A phenylalanine, set in a helix with tyrosines close by, is the landmark of this site on a short-chain dehydrogenase. The binder is a helical minibinder of 78 residues.

Target sequence: MPSLDGAVVLVTGANGGIGTHFVHDALARGAVKVYATARSPRAWDDERIVPLTLDVTDRASIDAAVAAAADVTVLVNNAGALPPSASLLDVTEADIRANMETNFFGPVFLARAFAPVLAAKKGSILIDVHSVASWYAFGGAYSASKAALWSATNSLRIEFAPMGVHVTGVHMGYVDTGMAAHADGPKMLPTQLVTTVYDAVEAGEHEVLADELTKGVKAALSGPVEALYPDLHSTDA

Starting binder: SRRALNAQLSGDAFFGIGDLFLEYGDSEDDELEPDDREEKQRLIGIIQKTFARLEAAGAVSPDLREAYRAFKARFLGE

Computed backbone of the complex, before any changes:
Amino acid sequence: MPSLDGAVVLVTGANGGIGTHFVHDALARGAVKVYATARSPRAWDDERIVPLTLDVTDRASIDAAVAAAADVTVLVNNAGALPPSASLLDVTEADIRANMETNFFGPVFLARAFAPVLAAKKGSILIDVHSVASWYAFGGAYSASKAALWSATNSLRIEFAPMGVHVTGVHMGYVDTGMAAHADGPKMLPTQLVTTVYDAVEAGEHEVLADELTKGVKAALSGPVEALYPDLHSTDA
Amino acid sequence: SRRALNAQLSGDAFFGIGDLFLEYGDSEDDELEPDDREEKQRLIGIIQKTFARLEAAGAVSPDLREAYRAFKARFLGE
Repeated sequence: MPSLDGAVVLVTGANGGIGTHFVHDALARGAVKVYATARSPRAWDDERIVPLTLDVTDRASIDAAVAAAADVTVLVNNAGALPPSASLLDVTEADIRANMETNFFGPVFLARAFAPVLAAKKGSILIDVHSVASWYAFGGAYSASKAALWSATNSLRIEFAPMGVHVTGVHMGYVDTGMAAHADGPKMLPTQLVTTVYDAVEAGEHEVLADELTKGVKAALSGPVEALYPDLHSTDA
Repeated sequence: SRRALNAQLSGDAFFGIGDLFLEYGDSEDDELEPDDREEKQRLIGIIQKTFARLEAAGAVSPDLREAYRAFKARFLGE
């Protein structure tokens, strides 16, 4: 039974809006400590929150984080980045590679490095934050990086299951409901997303589809490619 | 096709605006660490360039225009 009660949580990308709420909601659910990690960790007003430097693209940084946080029972791979352009034909090779470093290699190598720590503690949890972009091409290199991470999360779920580590992948598409982004507007506020994720994890769910766009995009994967991309045969060019 | 390219650019703008609000919507610049502030400004620039291309092509959907209005209000002071 996955539970945040008594957990020691590590969150990557903790300075950002989503990351901040992963930190706070973990504590509200009974976590006893949270390593709030970022390349330049912010200050926090709670002694249970331990700021920790972590650059997921830097192997030495990963190794240092494992050494500092060997008591972790819940790992949240939340850090991510957008490339300068969604166009694979216009973005530079260096930008494509950097996007893969942050969104794919970083989370994968972090999970690999923490695997002995997670496996040693019964009921440990890995949470990988993806996007609808795993299945929806309009993010270009971003979409490719999130598809790659989605595949790696599936492999890690299989490998971690006999070790007693629960793995949940999270997908959301902010395009549908909140692009007007007023304080009272979007359903996809960071608090709503994080609540949905932790509720699903504690219910033993392996995958979170946080909104109707995401559910529809995933369902359409089993059909023809034109179901996702109806404009492919447009004569409007 | 041009329609397919505009759909790609529209998605790029939506993902960028969404990410900006989720990561930076509750923060002021003097509350951000320097590398977070740099990343925020980079995302703002991407969104503006992408929207300008869509606007020039007459391809801004009503939903994207609403999202961009909110983006301007929050992050550009407009």

All structures here are modelled, and every effect on binding is predicted by scoring them rather than measured. Each variant edits the binder in the baseline, the best design so far.

## Variant 1: D12W

D12W, in helix 1, is predicted to strengthen binding greatly. The aspartate design has no reliable docked position, whereas tryptophan lies against target Leu82, Pro83, Ser85, Ala86, Phe138, Gly139 and Tyr142. Its broad ring probably suits this largely nonpolar patch better than a charge that is costly to bury. This becomes the baseline.

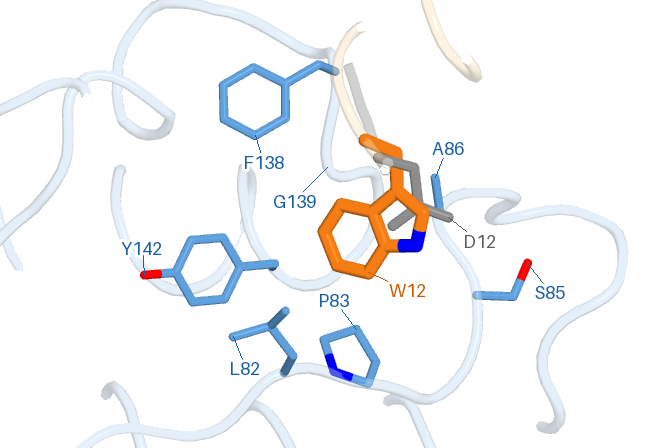
D12W, with the old side chain gray, the new one orange, and target residues including Leu82, Phe138 and Tyr142 blue. Only one of the repeated predictions is pictured each time, with dashes for its possible hydrogen bonds; some don't hold up in repeat predictions, and the text doesn't count them.

## Variant 2: G11D

G11D, in helix 1, is predicted to be harmless but no help. Glycine grazes target Phe138; aspartate rests against Phe138 and Tyr136 and hydrogen-bonds to Tyr136 and Tyr174. The cost of stripping water from the carboxylate may cancel these gains. Gly11 stays.

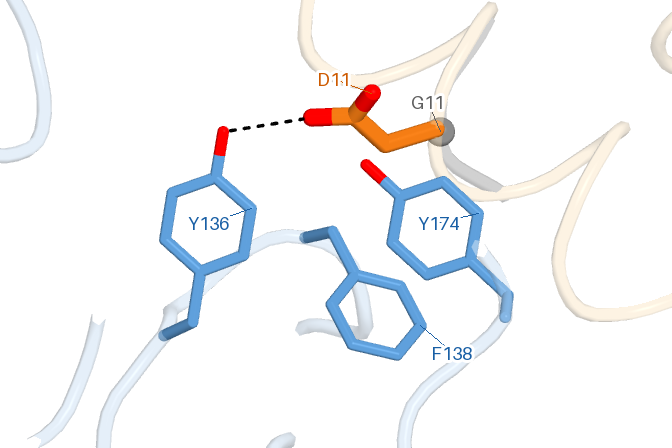
G11D beside target Tyr136, Phe138 and Tyr174.

## Variant 3: G18T

G18T, also in helix 1, is expected to enhance affinity. Glycine only brushes target Tyr174 and Pro186, while threonine packs against Tyr174 and Val175 and hydrogen-bonds to the Val175 backbone. A compact side chain with both methyl and hydroxyl groups seems to suit this loop. Among other shifts, binder Ala7 gains contact with target Phe138 as binder Trp12 loses it. The edit joins the baseline.

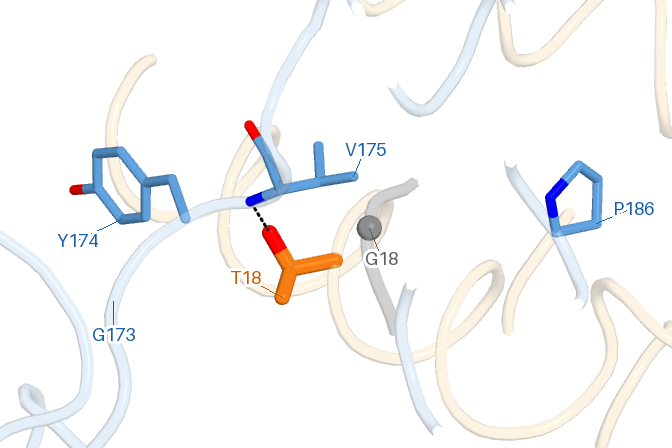
G18T beside target Tyr174, Val175 and Pro186.

## Variant 4: A67L

With A67L, in helix 3, predicted binding is essentially unchanged. Alanine scarcely reaches target Thr177, and leucine meets both Thr177 and Val175. The added packing brings no evident benefit, so Ala67 remains.

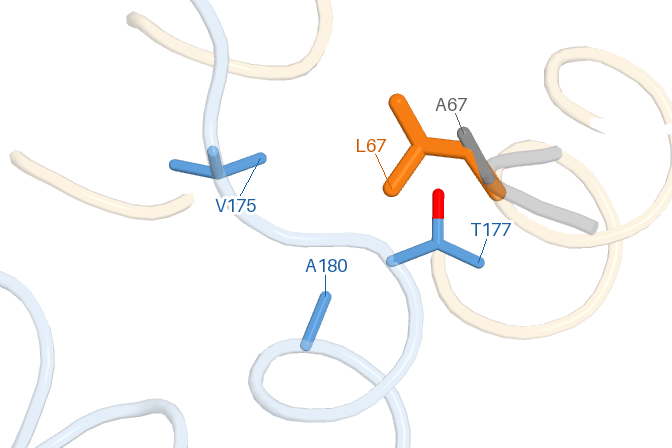
A67L near target Val175, Thr177 and Ala180.

## Variant 5: F14M

The helix 1 edit F14M is neutral by the score. Either side chain leans on target Tyr174, suggesting that this contact needs nonpolar surface more than an aromatic ring. The baseline keeps Phe14.

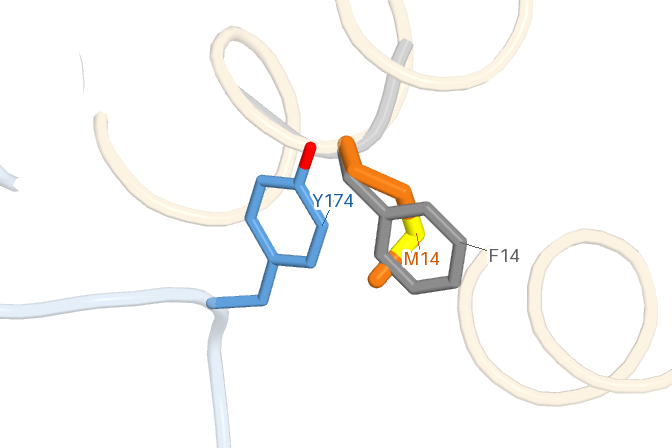
F14M next to target Tyr174.

## Variant 6: A7I

A7I, in helix 1, is predicted to be very harmful. Alanine sits against target Phe138, but isoleucine meets Asp231 instead. Binder Gln8 loses its hydrogen bond to target Ala86, and binder Phe15 trades target Val132 and Ala133 for Leu82 and Tyr142. The extra bulk may displace the helix. Ala7 stays.

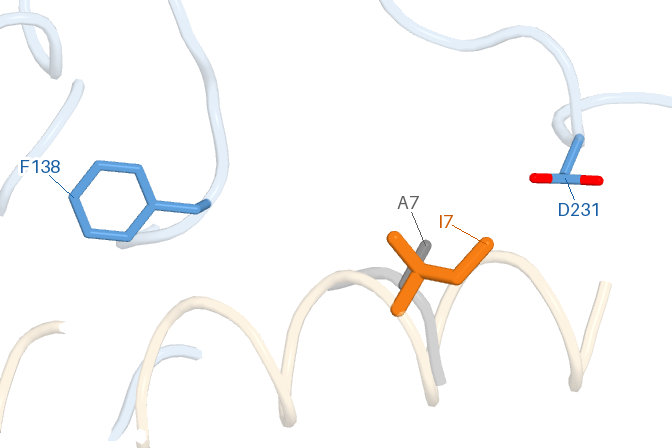
A7I with target Phe138 and Asp231.

## Variant 7: D26F

D26F, in the loop after helix 1, is expected to reduce affinity sharply. Aspartate lies against target Lys187, a plausible match of charges. With phenylalanine, the binder can no longer be placed with confidence, so there are no new contacts to explain the result. The ring may be too bulky or nonpolar here, and the edit is dropped.

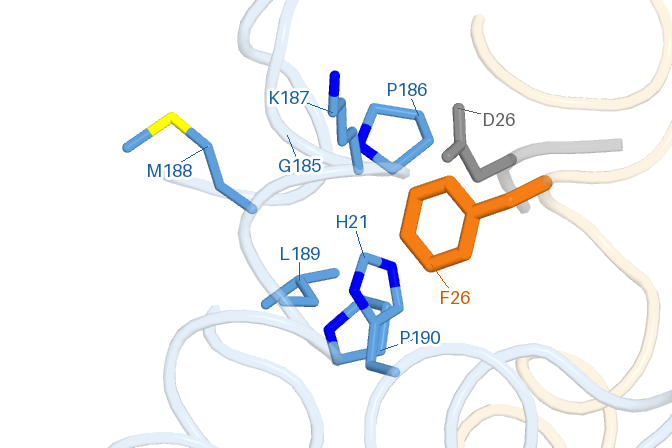
D26F laid onto the baseline's pose, near target His21, Lys187 and Pro190.

## Variant 8: T18M

T18M, in helix 1, is far inferior by the score. Methionine still touches target Tyr174 but gives up threonine's packing and backbone hydrogen bond at Val175. Binder Phe21 also loses target Val175. Like glycine, methionine lacks a hydroxyl, and its length may add a problem of fit. Thr18 is retained.

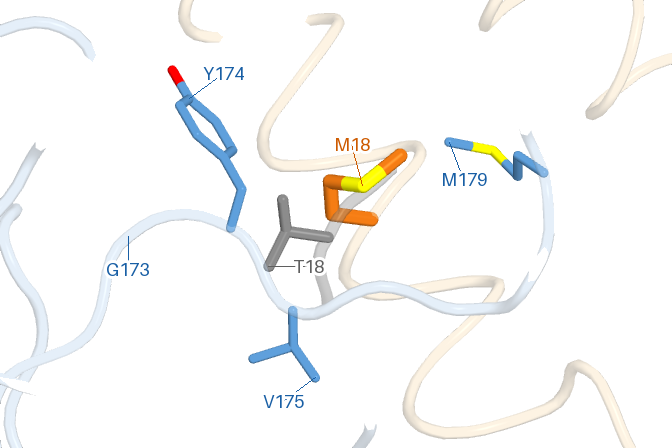
T18M beside target Tyr174, Val175 and Met179.

## Variant 9: L43V

L43V, in helix 2, leaves expected affinity about the same. Leucine and the shorter valine both reach target Leu82, so this nonpolar contact appears to tolerate some change in size. Leu43 remains.

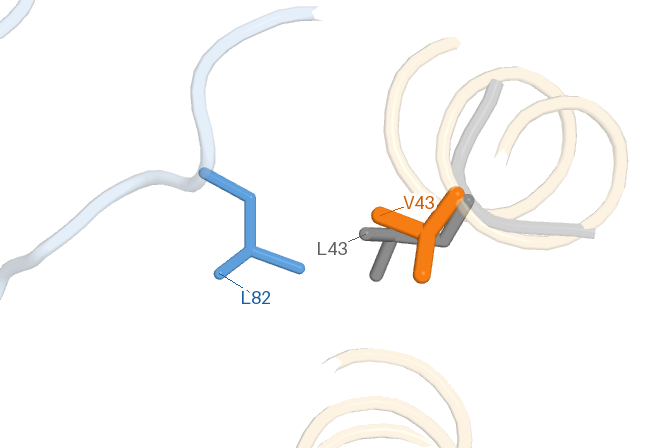
L43V next to target Leu82.

## Variant 10: D26Q

The loop edit D26Q is predicted to be harmless, without any gain. Glutamine exchanges aspartate's contact with target Lys187 for a hydrogen bond to His21 and packing against Pro190. Taken with D26F, this suggests that polarity matters here more than negative charge. The baseline keeps Asp26.

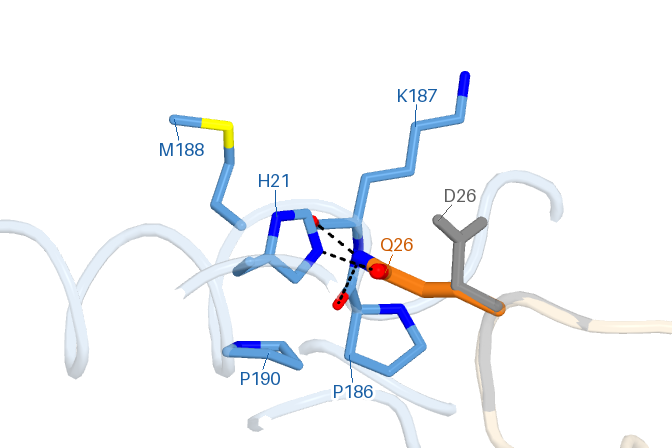
D26Q near target His21, Lys187 and Pro190.

## Variant 11: A7Y

A7Y, in helix 1, is predicted to weaken binding. Tyrosine hydrogen-bonds to target Tyr136 but forfeits alanine's contact with Phe138, and binder Gln8 lets go of target Ala86. As with isoleucine, a larger side chain seems to disturb the neighbouring fit. The edit is set aside.

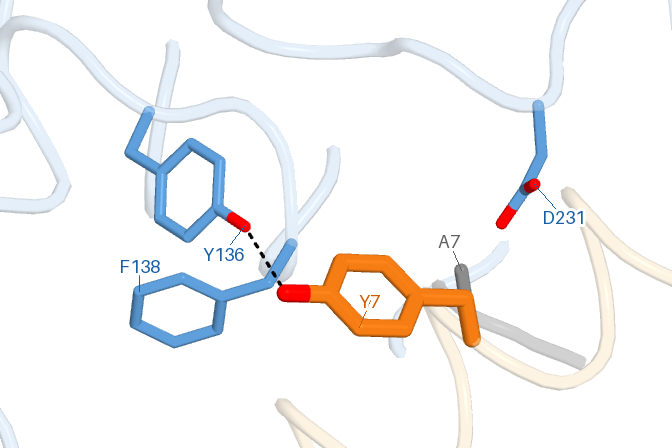
A7Y with target Tyr136, Phe138 and Asp231.

## Variant 12: F21L

Expected affinity falls with F21L, late in helix 1. Phenylalanine spans target Val175, Ala180 and Leu189, whereas leucine makes no lasting contact. It is hydrophobic too, but apparently lacks the ring's reach. Phe21 stays.

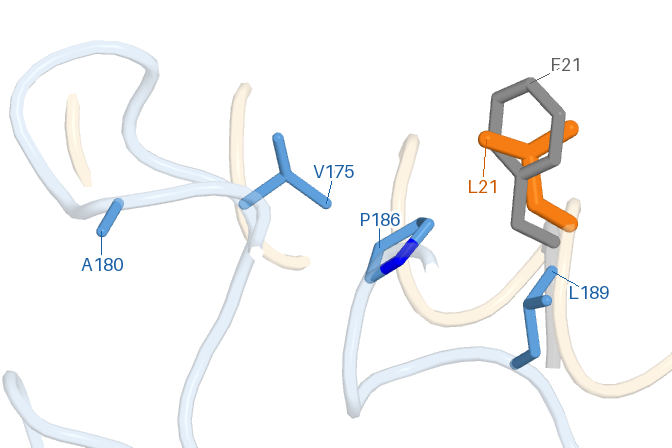
F21L near target Val175, Ala180 and Leu189.

## Variant 13: A4T

A4T, early in helix 1, is inferior by the score. Alanine's packing against target Asp231 gives way to a hydrogen bond with that residue's backbone. Farther along, binder Phe21 loses target Ala180 and Leu189, so accommodating threonine may shift the helix. Ala4 remains.

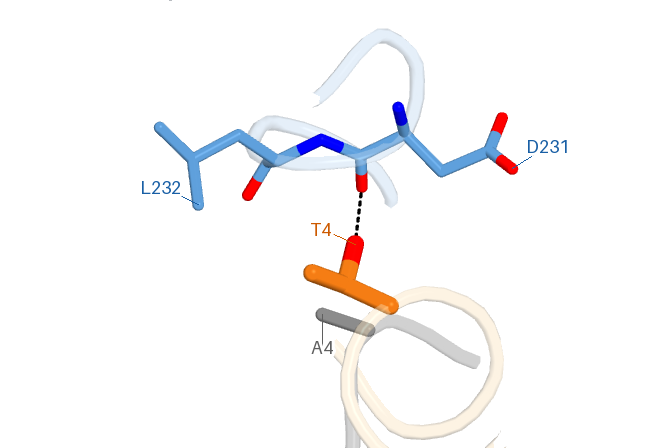
A4T beside target Asp231 and Leu232.

## Variant 14: A4R

A4R, at the same position, is predicted to weaken binding greatly. Where alanine touches only target Asp231, arginine contacts Asp231 and Leu232 and hydrogen-bonds to their backbones. However, binder Ala7 loses target Phe138 and binder Phe15 loses target Val132. Again, local gains may come at the expense of the helix's overall fit. The baseline is unchanged.

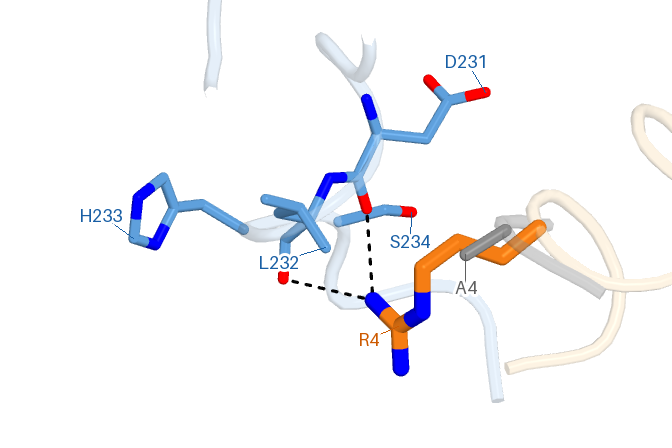
A4R beside target Asp231, Leu232 and Ser234.

## Variant 15: E33A

E33A, in the loop before helix 2, is predicted to be harmful. Glutamate lies against target Ser40 and Arg42, while alanine holds no consistent contact. Both length and a negative charge near the arginine plausibly contribute. Glu33 is kept.

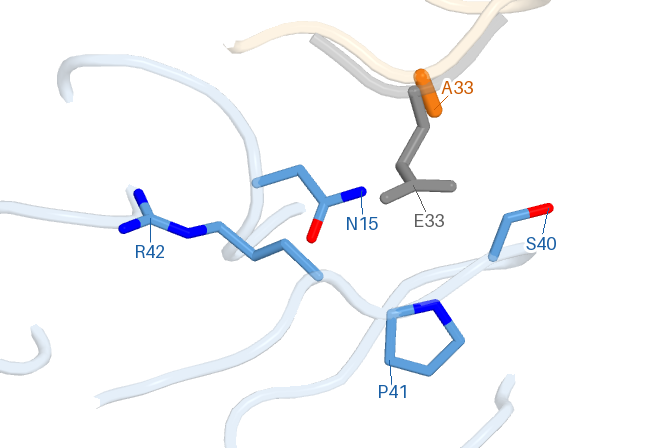
E33A near target Ser40, Pro41 and Arg42.

## Variant 16: W12L

W12L, in helix 1, is expected to reduce affinity greatly. Leucine keeps target Leu82, Ser85 and Ala86 but misses Pro83, Gly139 and Tyr142, and binder Phe21 loses target Val175 and Leu189. Nonpolar character alone seems insufficient without tryptophan's breadth. Trp12 stays.

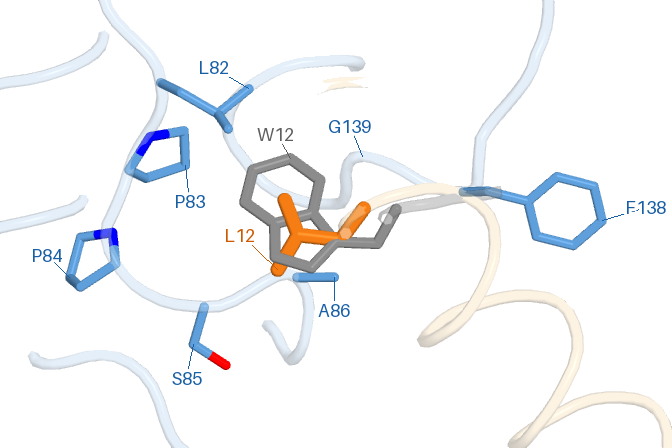
W12L with target Leu82, Pro83, Ala86 and Gly139.

## Variant 17: Q8R

Q8R, in helix 1, is predicted to weaken binding. Arginine preserves the contact with target Phe138 but loses glutamine's packing and backbone hydrogen bond at Ala86. The shorter, neutral amide probably fits that backbone better. Gln8 remains.

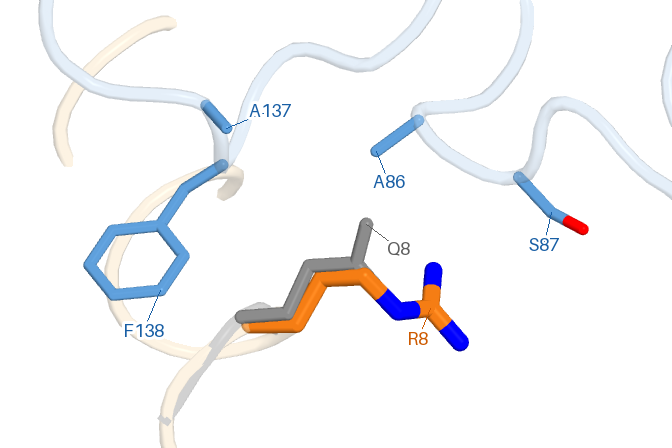
Q8R near target Ala86 and Phe138.

## The resulting design

The best design carries D12W/G18T. It is far superior to the start by the score, and its interface is modelled with confidence.

Final binder: SRRALNAQLSGWAFFGITDLFLEYGDSEDDELEPDDREEKQRLIGIIQKTFARLEAAGAVSPDLREAYRAFKARFLGE

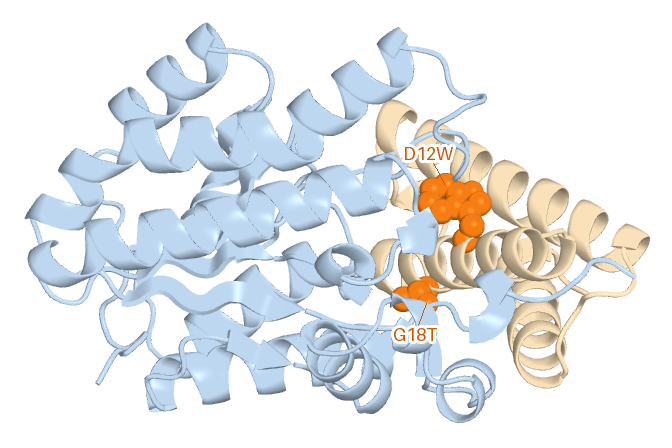
The final complex, with the target pale blue, the binder pale orange, and binder Trp12 and Thr18 as orange spheres.

## What this target wants

The predictions favor an interface carried by binder helix 1. Position 12 calls for a broad aromatic, tryptophan, against the target's Leu82 to Ala86 loop and Tyr142. Position 18 does best with threonine, bonded to the backbone of target Val175, and position 21 with phenylalanine, reaching target Val175, Ala180 and Leu189.

In support, the models prefer small alanines at binder positions 4 and 7, glutamine at 8, a polar residue at 26, and glutamate at 33 near target Arg42. Binder positions 11, 14, 43 and 67 accept the edits tried without predicted gain.

The predictions argue against enlarging positions 4 and 7, shrinking 12, 21 or 33, and placing arginine at 8, methionine at 18 or phenylalanine at 26. They also favor judging any new hydrogen bond alongside the packing lost elsewhere on the helix.